Biochemist: An exposed strand offers backbone hydrogen bonds that water already satisfies, amid a mix of charged and greasy side chains. How does a minibinder compete for such a site on this nicotinamide-nucleotide amidase from Actinomycetota?

The target: MTADLIARLRELGQTVATAESLTAGMVAAELASVPGSSAVLRGGLIVYATELKTKLAGVDAGLLAEHGAVHPDVAAQLARGAGDRCAATWGLGLTGVAGPDPQDGVAPGTVYVAVAGPPGVEVRRLSLTGGRQAVREGSVTAVLDLLRDCLR

The starting binder: MIVVESYIYYQRNGRLFVVELPLNEGLDLRDIDDYKLSIPDDPDAEPTEEDYEYAREHIRRFRR

Structure prediction before any mutation:
């Protein structure tokens, strides 16, 4: 559960930050809901508009022009950017299509979640079902599951 | 929710490498050798045998 993640980060003396698109702060909010999270949660970026992914998180503009925002390289750069901008050990990155409409030819429910840290960056491509809110909530769960796996 | 694919990015010798792993085939680590390795910053470069050996070991450190 989220409390176990916070406890693990405290045990390791490590920190986390987020760069969120479709979830629009829900990951940071979930982390912050745990008492004592201020010791490990550095902050986050909400990069909802595509150009803000470059401006705030440092995602390569050429990558965005060529592939759009819903792409594994974009999620990876968001995660690295979150860590870099917020001076955190781990960065979490999320980009995808919550729906109901597709984006850049990508169907709703396609989400990339990324965790960047000392060993490198891992990205998972997800296929999520349900409505817009279900996709956003599933994305929060998935990126925190990925972080949990990285902290083992 | 279904995790369809995993991508592992790492730096080695000043280069960025990406390993693509299909996760929908289960978690049998004996199959981890069947992955795609690429160098995004230099798409014309082909990974060497040493690059593949490093990638295999690096993936095993990430996998449970």
């Amino acid at each position: 559960m989220t409390a176990d993640l916070i406890a693990r980060l405290r045990e390791l003396g490590q920190t986390v930050a987020t760069a969120e698109s479709l979830t629009a702060g829900m990951v940071a909010a979930e982390l912050a809901s745990v008492p004592g999270s201020s010791a490990v949660l550095r902050g986050g970026l909400i990069v909802y508009a595509t150009e803000l992914k470059t401006k705030l998180a440092g995602v390569d503009a050429g990558l965005l022009a060529e592939h759009g925002a819903v792409h594994p390289d974009v999620a990876a750069q968001l995660a690295r950017g979150a860590g870099d901008r917020c001076a955190a050990t781990w960065g979490l990155g999320l980009t995808g299509v919550a729906g109901p409409d597709p984006q850049d030819g990508v169907a709703p429910g396609t989400v990339y979640v990324a965790v960047a840290g000392p060993p490198g960056v891992e990205v998972r491509r997800l296929s999520l079902t349900g409505g817009r809110q279900a996709v956003r909530e599933g994305s929060v769960t998935a990126v925190l599951d990925l972080l949990r796996d990285c902290l083992r | 929710m279904i995790v369809v694919e995993s991508y592992i990015y790492y730096q080695r010798n000043g280069r960025l490498f990406v390993v693509e792993l299909p996760l929908n085939e289960g978690l049998d680590l004996r199959d981890i050798d069947d992955y795609k390795l690429s160098i995004p910053d230099d798409p014309d470069a082909e990974p060497t045998e040493e690059d593949y050996e490093y990638a295999r070991e690096h993936i095993r450190r990430f996998r449970r």

Structural biologist: Every structure here is modeled, so each effect on binding is a prediction, not a measurement. The binder's first strand pairs with the target's, from Val121 to Ser127. Binder Met1, Tyr7 and Tyr9 meet nonpolar patches along the way, and the binder's helix reaches target Pro119 and Glu122. Each variant is compared with the best design so far, the parent sequence. Residues numbered up to 64 are the binder's; the higher ones we discuss are the target's.

Biochemist: How would you classify aspartate in place of Val3, threonine in place of Val4, glutamine in place of Ser6 and isoleucine in place of His58?

Structural biologist: Neutral, by prediction, so the parent stays. Asp3 trades contact with target Arg124 for a salt bridge to Arg125, Thr4 still hydrogen-bonds to Arg125, and Gln6 to Glu122. Ile58 loses the bond to Pro119, and Met1 slips off its patch. Gains and losses may cancel.

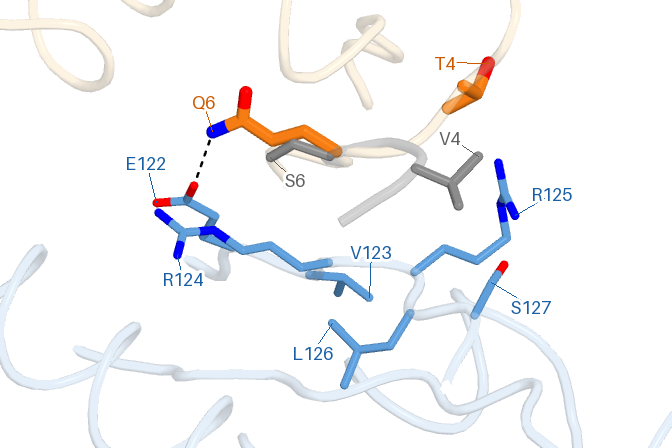
Glutamine in place of Ser6 and threonine in place of Val4 beside target Glu122 to Ser127, with old side chains gray, new ones orange and target residues blue. Throughout, dashed lines are the polar contacts of just the one model drawn; some don't hold up in repeat predictions, and the text doesn't count them.

Biochemist: Rate tyrosine in place of Glu5, phenylalanine in place of Tyr7, tryptophan in place of Tyr9 and lysine in place of Arg63.

Structural biologist: Strongly negative, most likely, with no reliable binding pose. Glu5 can no longer pair its charge with target Arg125, and Tyr9's hydroxyl, a natural partner for Asp73, disappears. Keeping aromatic rings is not sufficient here, though no single swap can be blamed.

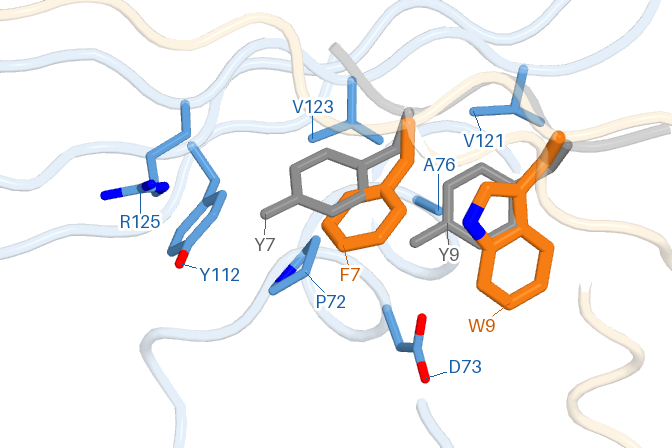
Tryptophan in place of Tyr9 and phenylalanine in place of Tyr7, overlaid on the parent's pose near target Asp73 and Tyr112.

Biochemist: Is affinity intact with aspartate in place of Val3, glutamine in place of Val4, glutamine in place of Tyr7 and glutamate in place of Tyr9?

Structural biologist: No, predicted affinity drops sharply, and placement becomes uncertain. The parent's tyrosines cover target Pro72, Ala76, Tyr112, Val121 and Val123. Polar replacements probably cover that surface poorly, and Glu9 would face the like charge of Asp73.

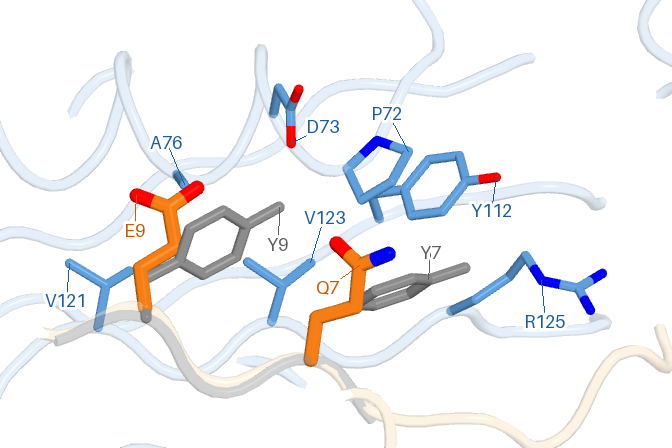
Glutamate in place of Tyr9 and glutamine in place of Tyr7, overlaid on the parent's pose near target Asp73 and Val123.

Biochemist: Would leucine in place of Ile2, alanine in place of Val4, arginine in place of Ser6 and valine in place of Phe62 mature affinity?

Structural biologist: No, they erode predicted affinity severely, leaving no convincing complex. Ile2 and Val4 pair with the target backbone, and their replacements favor strands less. Arg6 might crowd Ser6's spot at Glu122, while Val62 offers Pro119 less surface. Any of these could contribute.

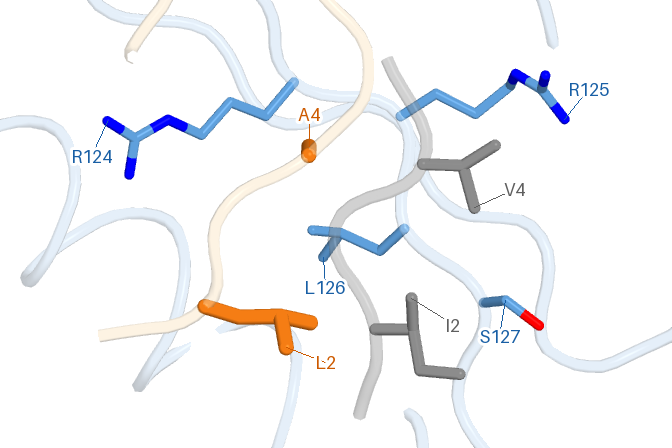
Leucine in place of Ile2 and alanine in place of Val4, overlaid on the parent's pose along target Arg124 to Ser127.

Biochemist: How do you classify isoleucine in place of Leu16?

Structural biologist: Neutral in the model, and not kept. Neither side chain, on the binder's second strand, steadily touches the target. Binder Arg64 loses contact with target Arg152 at no evident cost.

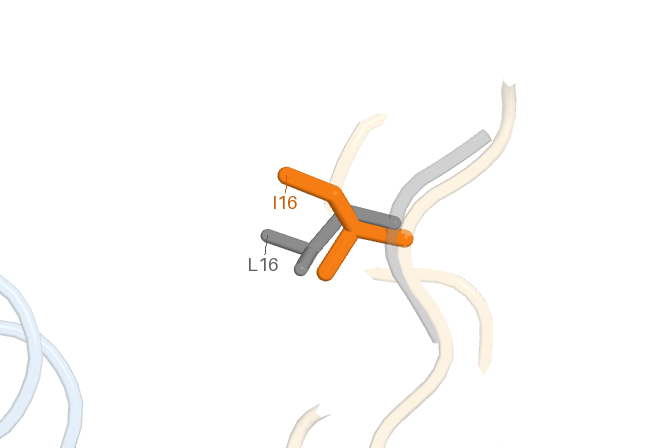
Isoleucine in place of Leu16, with no target residue near enough to draw.

Biochemist: And your rating for aspartate in place of Glu5?

Structural biologist: Null, most likely, so Glu5 stays. The shorter acid preserves the backbone pairing, packing and salt bridge with target Arg125, suggesting that either length will do. Arg64 again leaves Arg152.

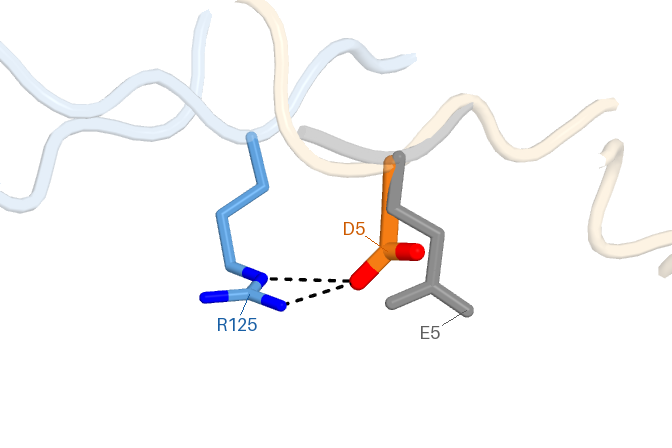
Aspartate in place of Glu5 beside target Arg125.

Biochemist: Does affinity survive proline in place of Val4, aspartate in place of Tyr9, tyrosine in place of Phe62 and serine in place of Arg64?

Structural biologist: No, computed affinity falls steeply, without a dependable pose. Proline lacks the amide hydrogen used in strand pairing, just where Val4 meets target Arg125. Asp9 exchanges a ring for a charge beside Asp73. Both are plausible culprits, inseparable from the other swaps.

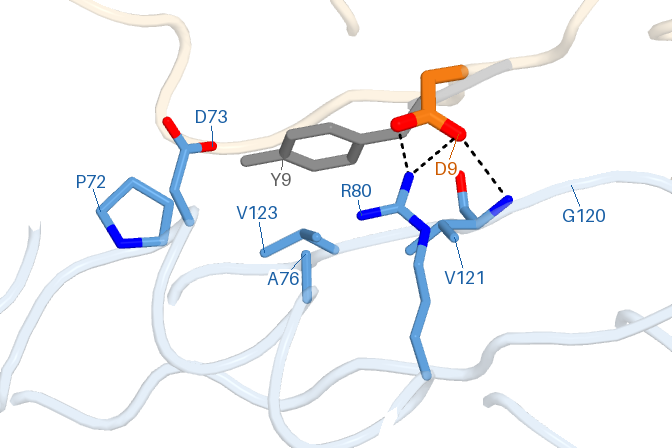
Aspartate in place of Tyr9 near target Pro72, Asp73 and Val121.

Biochemist: Are aspartate in place of Val4 and methionine in place of Tyr9 affinity-maturing?

Structural biologist: No, they erode predicted affinity, and the pose is uncertain. Methionine is greasy but cannot reproduce tyrosine's hydrogen bonds to target Pro72 and Asp73. That may explain it, although this variant cannot separate it from the new acid near Arg125.

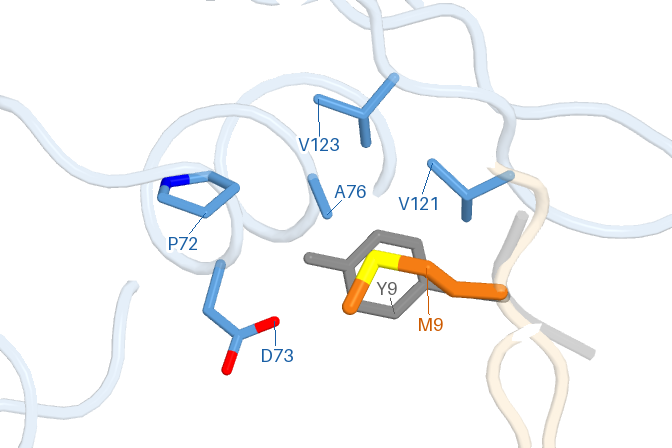
Methionine in place of Tyr9 near target Asp73, Ala76 and Val123.

Biochemist: Classify isoleucine in place of Ser6.

Structural biologist: Affinity-enhancing, by prediction, and it becomes the parent sequence. Serine hydrogen-bonds to target Glu122, whereas isoleucine rests against that residue. An exposed hydrogen bond often earns little in water, so a branched, strand-favoring side chain that buries some surface may be worth more.

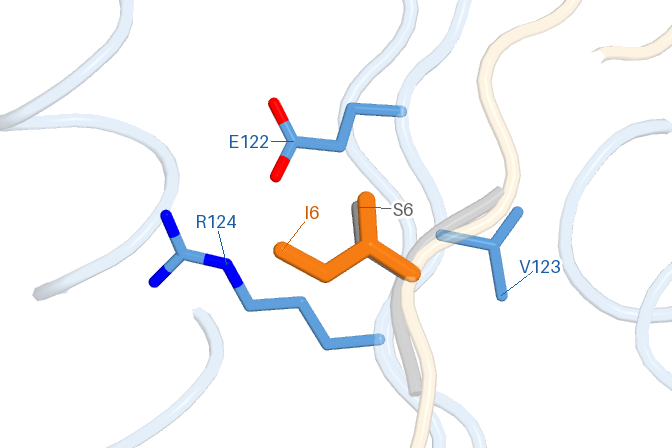
Isoleucine in place of Ser6 beside target Glu122, Val123 and Arg124.

Biochemist: How do you rate threonine in place of Ile2, aspartate in place of Val4, arginine in place of Val18 and phenylalanine in place of His58?

Structural biologist: Positive, most likely, and all are carried forward. Thr2 retains backbone pairing with target Ser127. Asp4 keeps Val4's contacts, adding a salt bridge to Arg125 and a hydrogen bond to Ser127. Arg18 bridges to Asp73, out of valine's reach, and Phe58 settles against Pro119, which histidine only grazes in the parent. The credit is shared, but Asp4's presence points toward Met9 as the earlier problem.

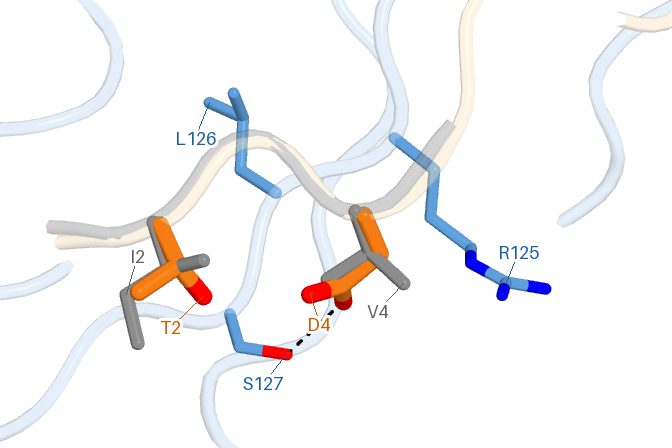
Aspartate in place of Val4 and threonine in place of Ile2 along target Arg125, Leu126 and Ser127.

Biochemist: Do glutamine in place of Glu5 and isoleucine in place of Tyr7 leave affinity intact?

Structural biologist: No, modeled affinity drops. Backbone pairing persists, but uncharged Gln5 forfeits the salt bridge to target Arg125, and Ile7 touches Pro72 while losing side-chain contact with Tyr112 and Val123. Binder Val3 also leaves Leu126. Side chains apparently supply something that strand pairing alone cannot.

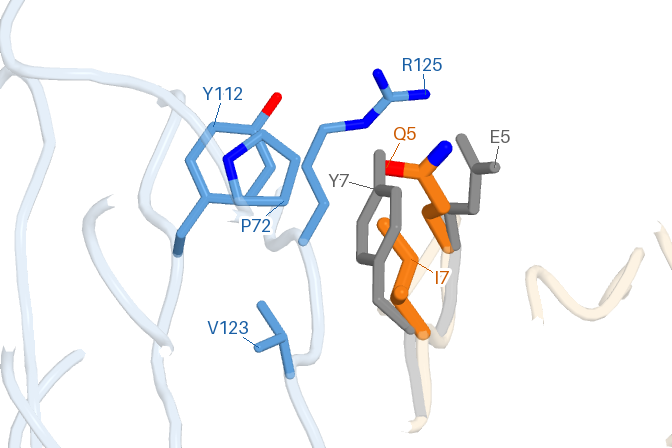
Isoleucine in place of Tyr7 and glutamine in place of Glu5 near target Pro72, Tyr112, Val123 and Arg125.

Biochemist: Would glutamate in place of Gln11, glutamate in place of Pro22, alanine in place of Leu23 and lysine in place of Pro40 mature affinity?

Structural biologist: Yes, they mature predicted affinity, and all join the parent sequence. Pro40, in a loop, only brushes target Asp73, whereas Lys40 forms a salt bridge with it. That is the visible gain, though the other swaps, which make no lasting target contact, could act through the binder's fold.

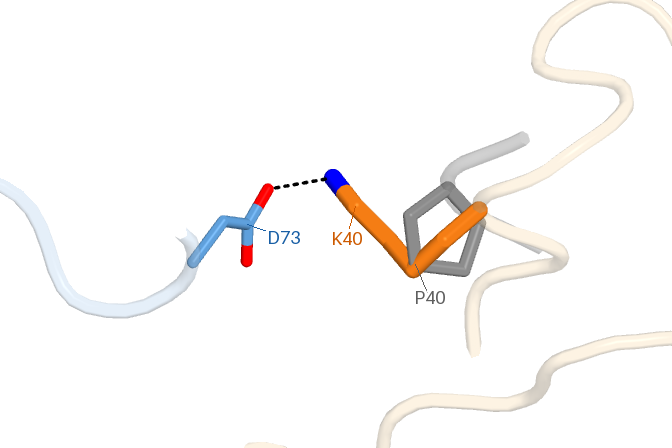
Lysine in place of Pro40 beside target Asp73.

Biochemist: Classify tryptophan in place of Met1, aspartate in place of Ile6, glutamine in place of Tyr7 and leucine in place of Tyr9.

Structural biologist: Strongly affinity-reducing in the model, with no trustworthy pose. Both tyrosine rings vanish, Asp6 would put an acid against target Glu122, and tryptophan may be too bulky for Met1's place among Leu126, Leu128 and Ala142. Their separate effects are unknown.

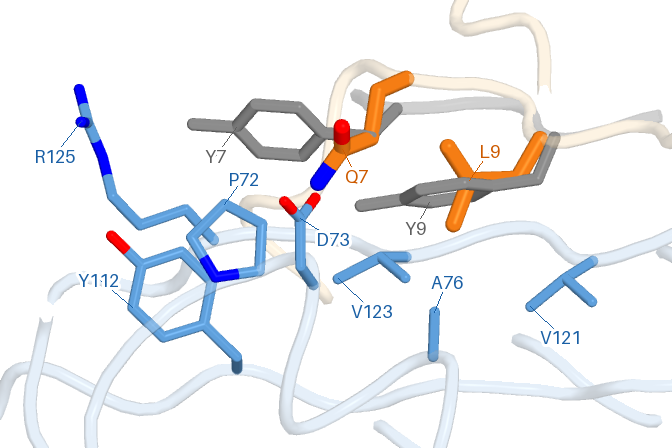
Leucine in place of Tyr9 and glutamine in place of Tyr7, overlaid on the parent's pose near target Pro72, Asp73 and Tyr112.

Biochemist: How does isoleucine in place of Leu16 rate in this parent?

Structural biologist: Null again, most likely, and Leu16 stays. Neither isomer holds a contact with the target.

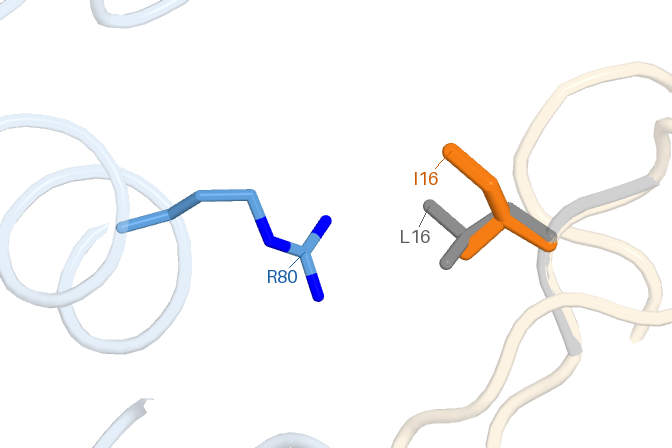
Isoleucine in place of Leu16, with target Arg80 nearby.

Biochemist: Is affinity preserved with glutamine in place of Met1, tyrosine in place of Leu16, valine in place of Arg18 and histidine in place of Phe58?

Structural biologist: No, it is predicted to drop. Gln1 abandons the nonpolar patch around target Leu126, and Val18 loses the bridge to Asp73. Tyr16 skims Arg80, His58 hydrogen-bonds to Pro119 and lies against it, and Asp4 and Phe62 gain packing, but these seemingly fail to compensate. Met1 also disengages in the first, neutral variant, so that loss alone may not explain this one.

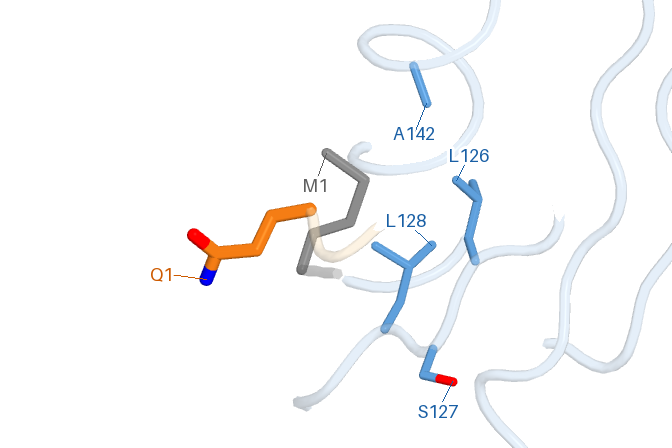
Glutamine in place of Met1 near target Leu126, Leu128 and Ala142.

Biochemist: Are tyrosine in place of Asp4, alanine in place of Glu5, glutamate in place of Ile8 and lysine in place of Arg18 affinity-maturing?

Structural biologist: No, expected affinity erodes badly, and the binder finds no clear position. Both acids bridging to target Arg125 are gone, and Glu8 would sit near Glu122, inviting repulsion. Lys18 keeps its charge, but its effect is not isolated.

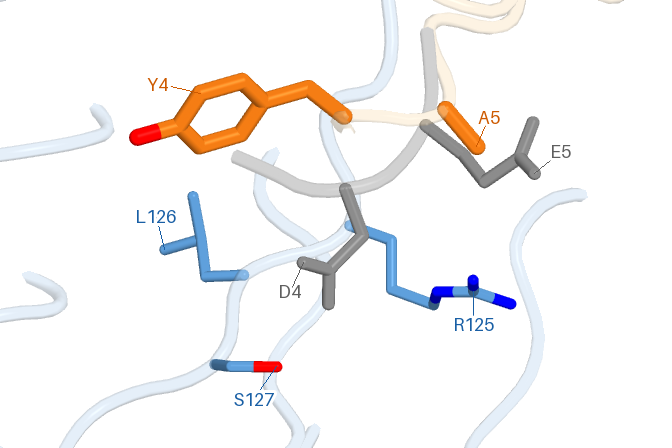
Tyrosine in place of Asp4 and alanine in place of Glu5, overlaid on the parent's pose beside target Arg125 and Ser127.

Biochemist: How would you classify phenylalanine in place of Leu21 and asparagine in place of Asp34?

Structural biologist: Affinity-enhancing, according to the model, and both are kept. Neither the second-strand position, 21, nor the loop position, 34, engages the target before or after, so the contacts do not explain the gain.

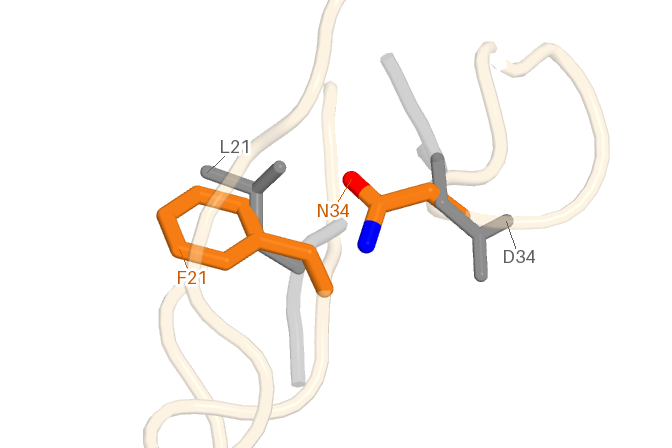
Phenylalanine in place of Leu21 and asparagine in place of Asp34, with no target residue near enough to draw.

Biochemist: Rate glycine in place of Ile8 and threonine in place of Phe62.

Structural biologist: Strongly negative, most likely, with no credible pose. Ile8 has little target contact, but glycine could loosen the pairing strand. Threonine probably cannot cover target Pro119, Gly120 and Glu122 as Phe62 does. Either or both may matter.

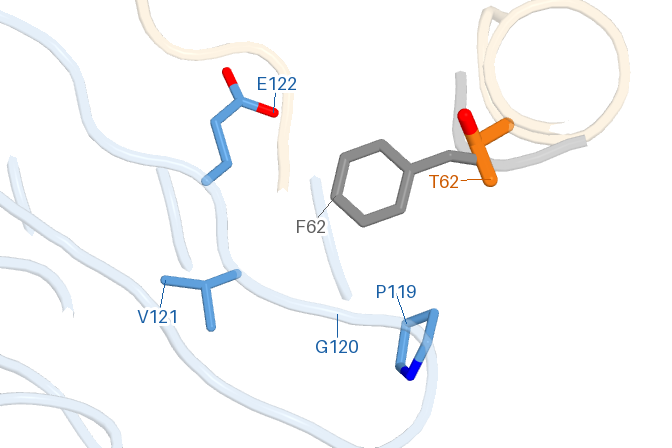
Threonine in place of Phe62, overlaid on the parent's pose beside target Pro119 to Glu122.

Biochemist: Which design comes out best?

Structural biologist: The parent carrying Phe21 and Asn34. It is predicted to bind far better than the starting design, with a confidently modeled interface.

Its sequence: MTVDEIYIYYERNGRLFRVEFEANEGLDLRDIDNYKLSIKDDPDAEPTEEDYEYAREFIRRFRR

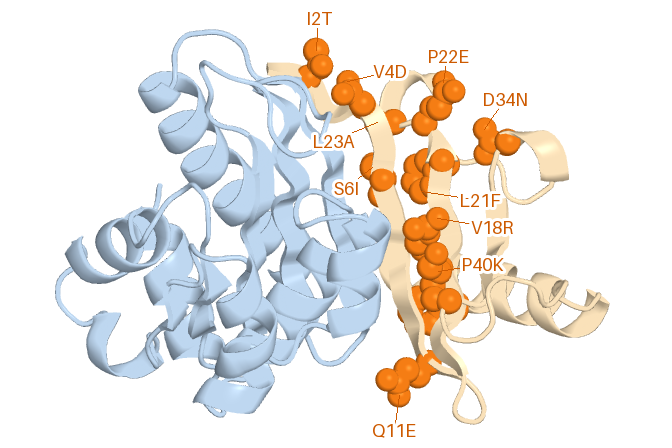
The whole final complex, with the target pale blue, the binder pale orange and side chains that differ from the start as orange spheres.

Biochemist: What does this target want from a binder?

Structural biologist: The predictions favor a strand paired with target Val121 to Ser127, carrying Tyr7 against Pro72, Tyr112 and Val123, and Tyr9 bonding to Asp73. They favor acids at binder positions 4 and 5 near Arg125, and bases at 18 and 40 near Asp73. Nonpolar contact comes from Met1 at Leu126, Leu128 and Ala142, Ile6 at Glu122, and phenylalanines at 58 and 62 by Pro119. Of the retained swaps, only isoleucine in place of Ser6 has a predicted benefit on its own.

The modeled losses, all from combined swaps, argue against replacing either tyrosine, shrinking Phe62, putting proline or glycine in the pairing strand, or facing target Asp73 or Glu122 with another acid.